# A helical minibinder against a bacterial DNA polymerase beta domain protein

The surface that this binder covered belonged to a bacterial DNA polymerase beta domain protein region. It was assembled from helices, strands and loops, with a spread of tyrosines and phenylalanines, a leucine-bearing strand, and more polar stretches carrying arginines. The binder, a chain of 76 residues, met it with its first and third helices and a loop near its amino terminus.

Target sequence: MAKMKERIPFSEAQKMVEKIREILEKEKVEFGIYGSFIRREATIGDIDILVNEKDYERVKNILKNLPFYERIEIYYLPEEFKNSWESFALYLIGSGKFNVWLRGIAKRKNFLLNQYGLFNRNTGELITTKEKEIFEILGVKFIPYEKRKEIFKKEWKNYSYSPCNGS

Starting binder sequence: MKKPHRLKPEELLAFLAFIVKQFEKDKSLLSQEELYKLFDKIIKEYGEKHNAHPGDVDWVKRQLYFKIDKYIKAKQ

Here is the predicted structure of the unmutated complex.
Amino acid sequence: MAKMKERIPFSEAQKMVEKIREILEKEKVEFGIYGSFIRREATIGDIDILVNEKDYERVKNILKNLPFYERIEIYYLPEEFKNSWESFALYLIGSGKFNVWLRGIAKRKNFLLNQYGLFNRNTGELITTKEKEIFEILGVKFIPYEKRKEIFKKEWKNYSYSPCNGS
Amino acid sequence: MKKPHRLKPEELLAFLAFIVKQFEKDKSLLSQEELYKLFDKIIKEYGEKHNAHPGDVDWVKRQLYFKIDKYIKAKQ
């Protein structure tokens, strides 16, 4: 038994996303739609939405009446991490394999990367929450969302600078 | 047992919240060294119970150490 909805073509998901945007824009909610949709995967499972914590319950209540609500995964940015929108989006964009790859680079450079930001691994100090800065600090050229699909995994190293310091 | 996994966002937040809540209860009762030792144990046990990836455990530990250090400095 599958634990998630059967995947649908991107074009069907696009219609669902257009409806979600229309509703949330009319309600003047700050939101982002990420996951496999923004990577433009050929088939889509869940529609991943990020909102601020203050809007979470309201957004759930607004969207629960949609016939495709069961596909919607609503995430919220906690108030104490309100500045972490971009790092949270980076996490949600994925793919999962992309996140593992990027976090591996972070670890080798003595950082800690998660949805709340890029941190100094030894001190826990927050360095940045901005996607562009995360890529720059990790020595990785910006990778377009579509290129973060798992099928392009072998190409990701081509975006990385080699810091050839003897190893 | 299964390989440790990255906690979902809500799970990582719950982990941090649990640890911070315990710190708020204990902070005035213990020395800095006692706080470090106690919370190393508590965080490790929580991580093991939830099969949490070492990176998530380490992040929570570093966030708590940061809070401990700020609290001790503020007491002077």

All structures and binding outcomes described here were computed, and none was checked by experiment. Each variant made one swap in the running best and was ranked against it.

## The first helix and the loop before it

With Pro9Val, the binder was predicted to hold the target less firmly. Pro9, in the binder's first helix, had rested against Tyr75, Phe88 and Tyr91 of the target. Valine is similar in size and also nonpolar, but it lacks the ring that restrains proline's backbone and fits well against aromatic faces. The variant could not be placed reliably on the target, so its contacts were unknown, and proline stayed.

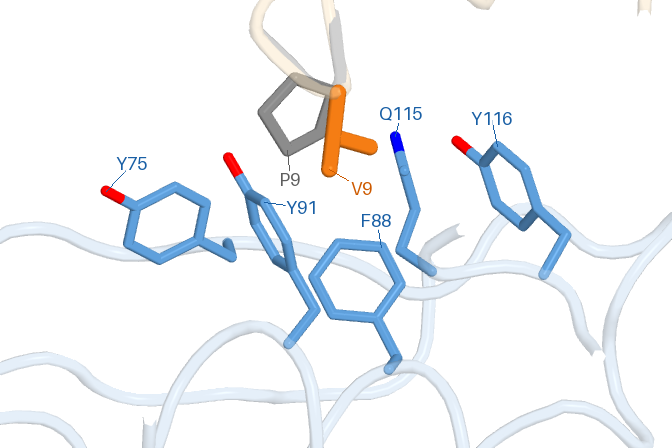
Pro9Val laid onto the earlier pose near target Tyr75, Phe88 and Tyr91, with the old side chain gray, the new one orange and target residues blue. Dashes in these pictures mark polar contacts in a single prediction; the description keeps to bonds found in a majority of the models.

Predicted binding with Pro9Trp worsened. An indole ring might seem a natural partner for the target's aromatic cluster, but no dependable binding geometry emerged. Tryptophan was probably too bulky for the place that proline had occupied.

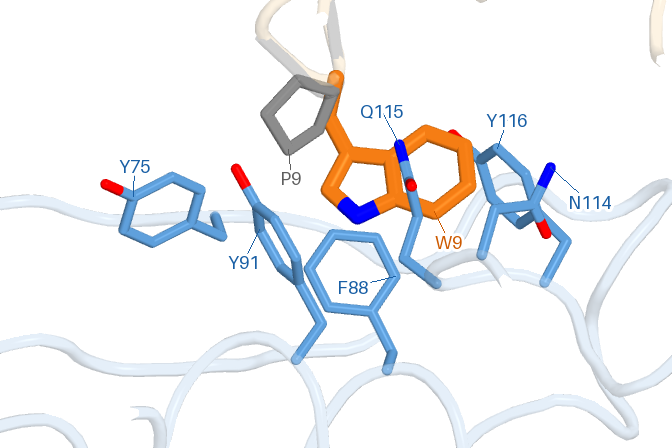
Pro9Trp laid onto the earlier pose, beside target Tyr75, Phe88, Tyr91 and Tyr116.

Introduced into the running best, Arg6Tyr produced a large gain in modelled binding. Arg6, in the binder's loop, had sat close to the target's Arg103, bringing like charges together. Tyr6 instead lay against Val100 and Arg103 on a target helix. The swap likely helped both by removing repulsion and by supplying a flat ring, which suits valine and the long arginine side chain alike. Tyr6 was carried forward.

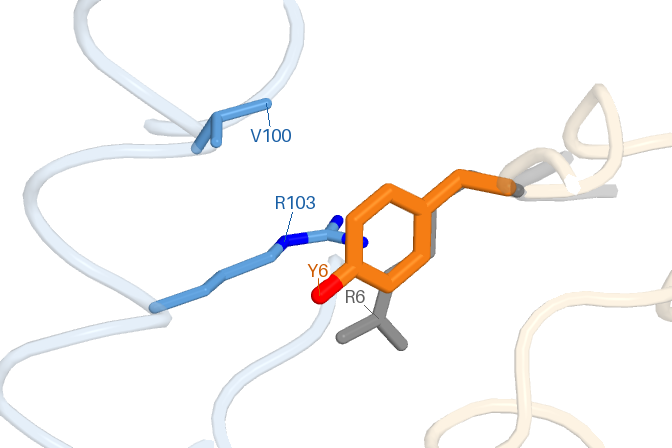
Arg6Tyr with target Val100 and Arg103.

## The aromatic surface and the Leu112 strand

With Trp59Ser in place, the binder fell far short of the running best in the predictions. Trp59, on the third helix, had spanned the target's Phe81, Leu112, Asn114, Tyr116 and Phe119. A small, polar serine could cover little of that surface, which may explain why the variant found no well-defined position on the target.

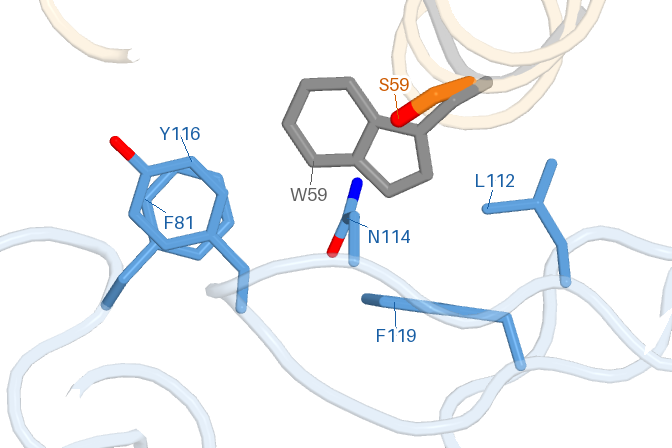
Trp59Ser overlaid on the earlier pose, among target Phe81, Leu112, Asn114, Tyr116 and Phe119.

With Pro9Ser, the binder was expected to hold the target far less firmly. Proline's fit against target Tyr75, Phe88 and Tyr91 gave way to a complex too uncertain to interpret. Serine is small enough that crowding was an unlikely cause. The loss of a rigid, nonpolar ring offered a better explanation.

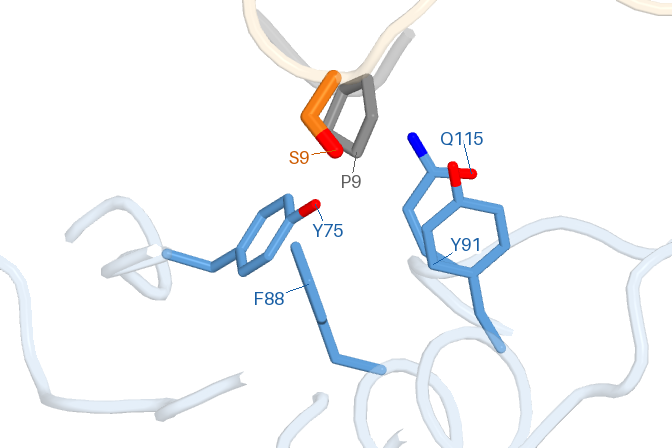
Pro9Ser overlaid on the earlier pose, near target Tyr75, Phe88 and Tyr91.

Computed binding with Gly55Val worsened sharply. Gly55, in the binder's third helix, had only grazed the target's Leu112, and the valine variant had no reliable placement. A light contact need not mean spare room. Glycine may have let the helix approach the target strand more closely than a branched side chain would allow.

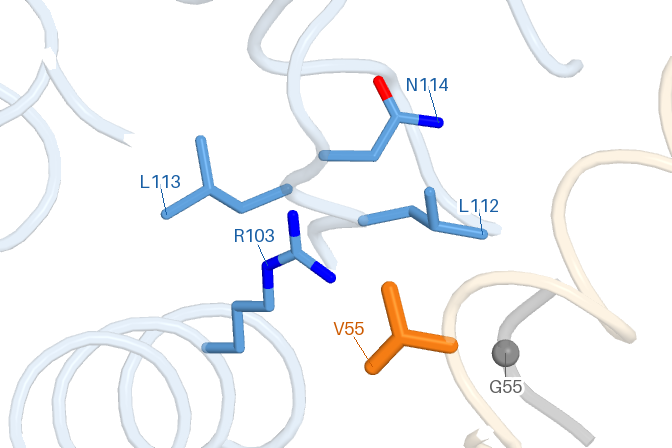
Gly55Val with target Arg103, Leu112, Leu113 and Asn114.

Introduced into the running best, Leu12Arg produced a large loss in predicted binding. Leu12, on the first helix, had leaned on target Tyr116 in the starting design, although in the running best it merely brushed Asn114, Gln115 and Tyr116. Those faint contacts did not explain so large a loss, and the variant gave no trustworthy complex. A long, charged side chain may have been hard to accommodate so near the interface.

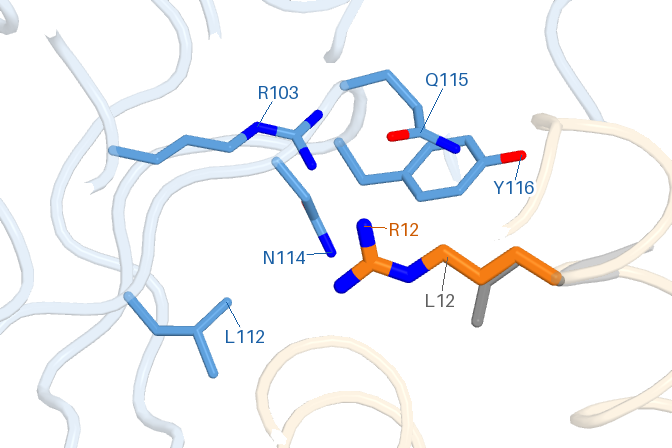
Leu12Arg laid onto the earlier pose, with target Arg103, Asn114, Gln115 and Tyr116.

With Pro9Asn in place, the modelled binder underperformed the running best by a wide margin. No clear arrangement replaced the one in which proline met target Tyr75, Phe88 and Tyr91. Like serine, asparagine brought a polar group and a freer backbone to a site that appeared to prefer a compact ring. The Arg6Tyr design remained the running best.

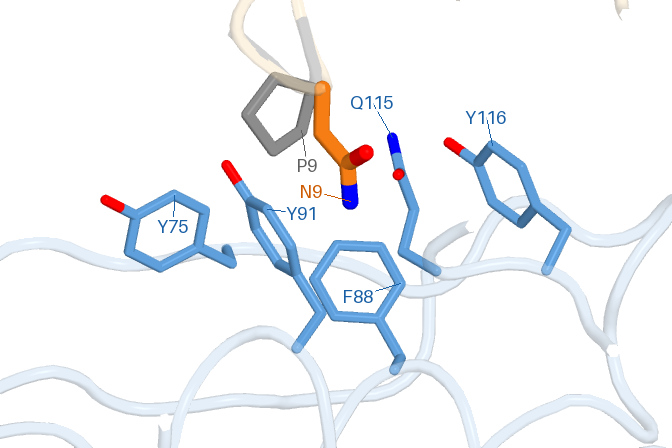
Pro9Asn laid onto the earlier pose, beside target Tyr75, Phe88 and Tyr91.

## Around target Leu112 and Phe81

With Asp58Leu, the binder was predicted to hold the target much more firmly. Asp58, on the third helix, had formed a salt bridge with the target's Arg121. Leucine gave up that charge pair but settled against both Arg121 and Leu112 of the target. An exposed salt bridge often contributes little, because water already serves both charges well, and burying nonpolar surface was probably worth more here. Leu58 joined Tyr6 in the running best.

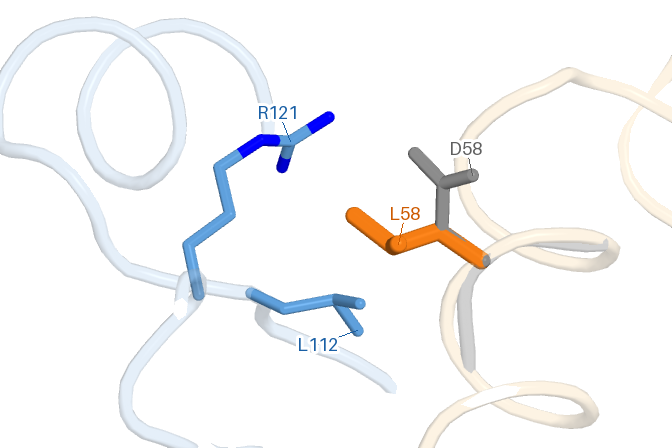
Asp58Leu with target Leu112 and Arg121.

Modelled binding with Leu16Val worsened. Leu16 had reached from the first helix to the target's Phe81, whereas the shorter valine kept no consistent contact with the target. The binder's Leu13, one helical turn away, also lost its contact with target Tyr116. Nonpolar character alone seemed insufficient without leucine's reach, and Leu16 was retained.

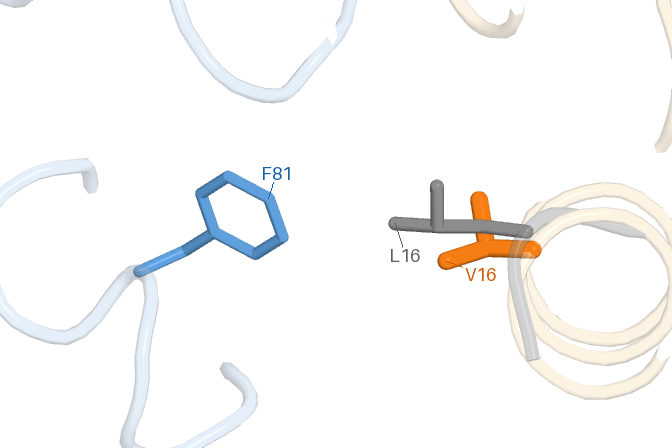
Leu16Val with target Phe81.

Introduced into the running best, Trp59Gln produced a steep loss in computed binding. Glutamine can donate a hydrogen bond as tryptophan does, but it has no broad ring to lay across target Phe81, Leu112, Asn114, Tyr116 and Phe119. As with serine, the binder's placement became uncertain, which suggested that this position depended on a large aromatic surface.

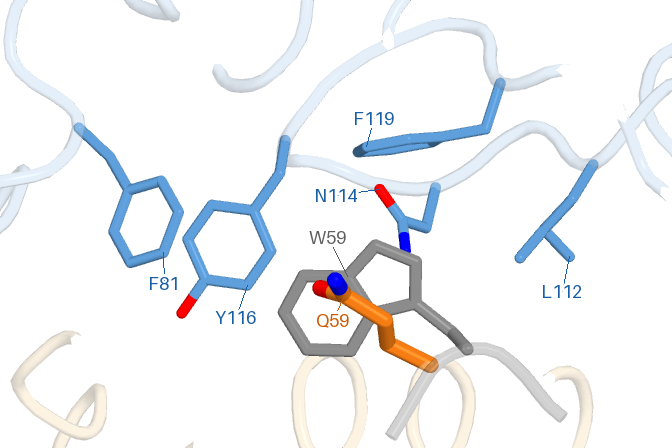
Trp59Gln among target Phe81, Leu112, Asn114, Tyr116 and Phe119.

## The Gly124 loop and the aromatic sites

With Phe66Ile in place, the binder outperformed the running best in predicted binding. Phe66, farther along the third helix, had lain against Gly124 and Glu125 in a target loop, while Ile66 touched only Gly124. Elsewhere on that helix, Arg62 gained a contact with target Thr123, and Gln63 recovered a hydrogen bond to the backbone of target Gly124 that had been present in the starting design. The smaller side chain may have let helix and loop sit together more closely, so that its neighbours supplied the benefit. Ile66 was carried forward.

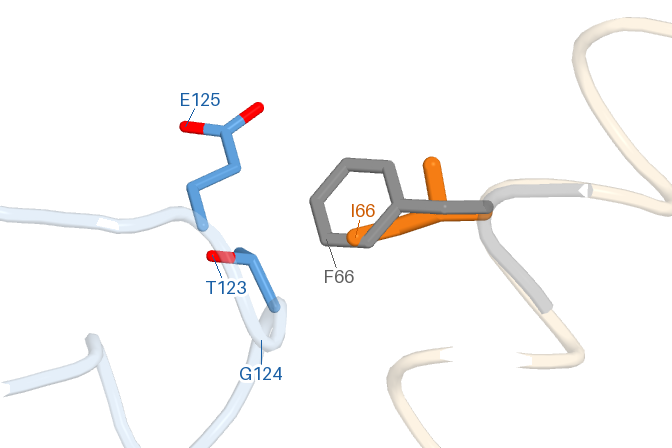
Phe66Ile with target Thr123, Gly124 and Glu125.

With Trp59Phe, the binder was expected to hold the target less firmly. Phenylalanine met the same target residues as tryptophan, namely Phe81, Leu112, Asn114, Tyr116 and Phe119, so the identity of the partners did not explain the decline. Its smaller ring presumably covered them less fully. It preserved a defined complex where serine and glutamine had not, but tryptophan stayed.

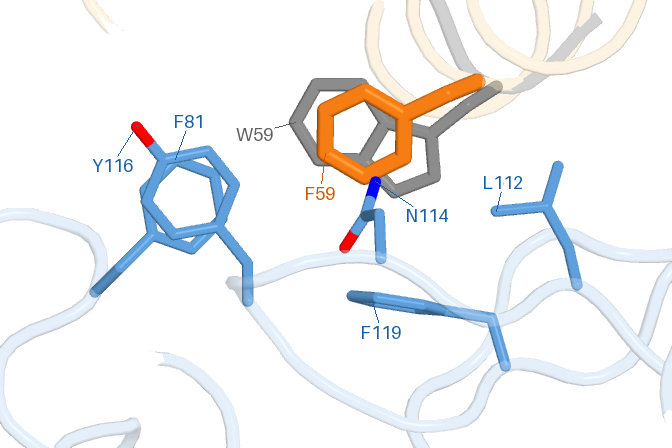
Trp59Phe among target Phe81, Leu112, Asn114, Tyr116 and Phe119.

Predicted binding with Pro9Trp, now made in the binder carrying Tyr6, Leu58 and Ile66, worsened greatly. Proline had still been seated against target Tyr75, Phe88 and Tyr91, and tryptophan again left the binder without a credible position. The gains elsewhere had apparently made this site no more tolerant.

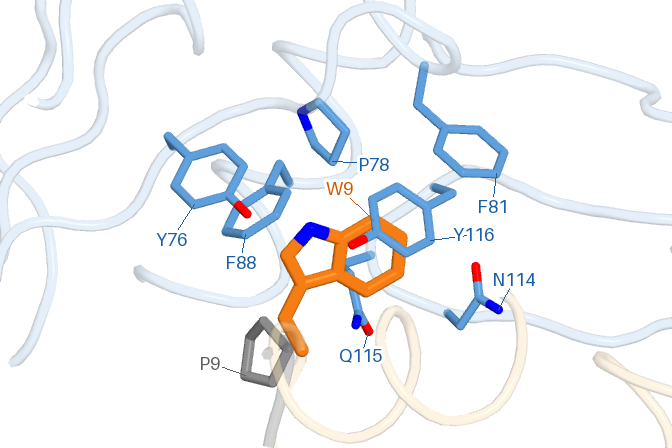
Pro9Trp overlaid on the earlier pose, with target Tyr76, Pro78, Phe81, Phe88 and Tyr116.

Introduced into the running best, Pro9Leu produced a large loss in modelled binding. Leucine had ample nonpolar surface to offer proline's partners, target Tyr75, Phe88 and Tyr91, yet the complex was poorly defined. Since polar, aliphatic and aromatic replacements had all lost ground, the likeliest requirement was proline's particular shape, its backbone restraint, or both.

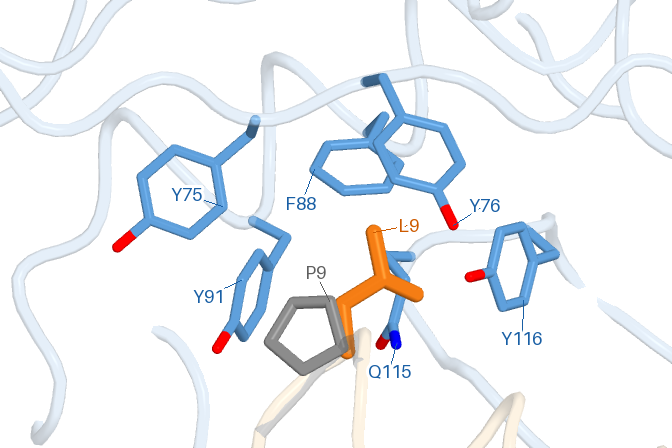
Pro9Leu overlaid on the earlier pose, near target Tyr75, Tyr76, Phe88 and Tyr91.

With Arg62Lys in place, the binder was predicted to fall well below the running best. Arg62, on the third helix, had hydrogen-bonded to the backbone of target Arg121 and Asn122 while lying along Asn122, Thr123 and Gly124. Lysine preserved the positive charge but yielded no dependable complex. The loop probably needed arginine's flat guanidinium group, which can reach neighbouring backbone carbonyls in a way that lysine's single amine cannot easily copy. Arg62 was kept.

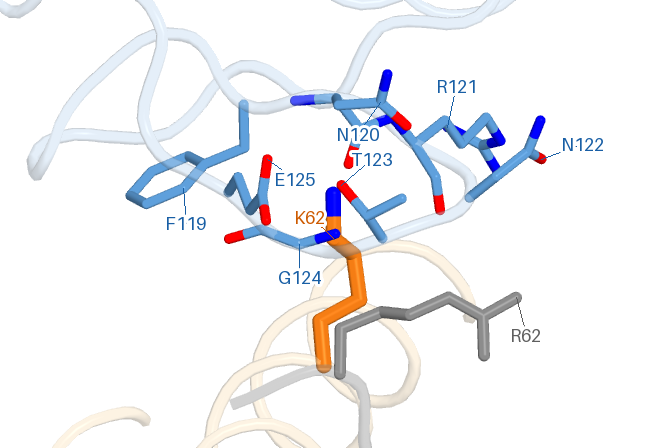
Arg62Lys laid onto the earlier pose, beside target Arg121, Asn122, Thr123 and Gly124.

## The interface as a whole

The best design of the series was Arg6Tyr + Asp58Leu + Phe66Ile. It ranked far above the starting binder in predicted binding, and its interface was modelled with confidence.

Final binder sequence: MKKPHYLKPEELLAFLAFIVKQFEKDKSLLSQEELYKLFDKIIKEYGEKHNAHPGDVLWVKRQLYIKIDKYIKAKQ

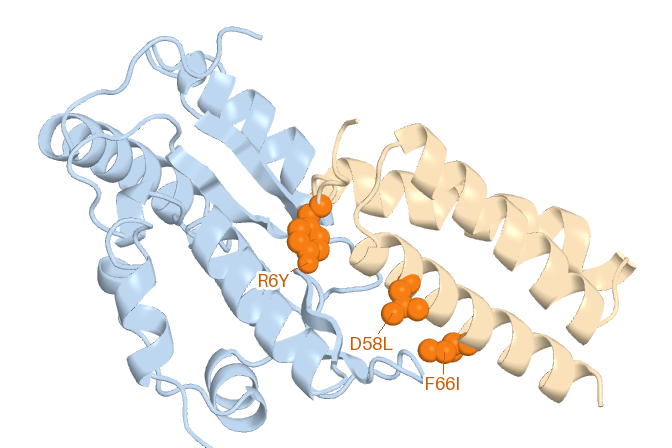
The whole final complex, with the target pale blue, the binder pale orange and the side chains of Arg6Tyr + Asp58Leu + Phe66Ile as orange spheres.

The predictions favored a binder that met the target's aromatic surface with closely matched shapes. On the first helix, this meant proline at position 9 against target Tyr75, Phe88 and Tyr91, and a leucine at 16 long enough to reach target Phe81. On the third helix, it meant tryptophan at 59, with phenylalanine a weaker substitute, and arginine at 62 to engage the backbone of the target loop. The binder's Leu13 and Gln63 added packing and a hydrogen bond, respectively, although neither was varied.

Around these positions, the predictions favored uncharged packing: tyrosine at binder position 6 against target Val100 and Arg103, leucine at 58 against target Leu112 and Arg121, and isoleucine over phenylalanine at 66 beside target Gly124. They argued against arginine at binder positions 6 and 12, a branched side chain in place of Gly55, and small or polar replacements for Pro9 and Trp59. Even conservative swaps at 16, 59 and 62 lowered predicted binding, so preserving charge or nonpolar character was not enough when length or shape changed.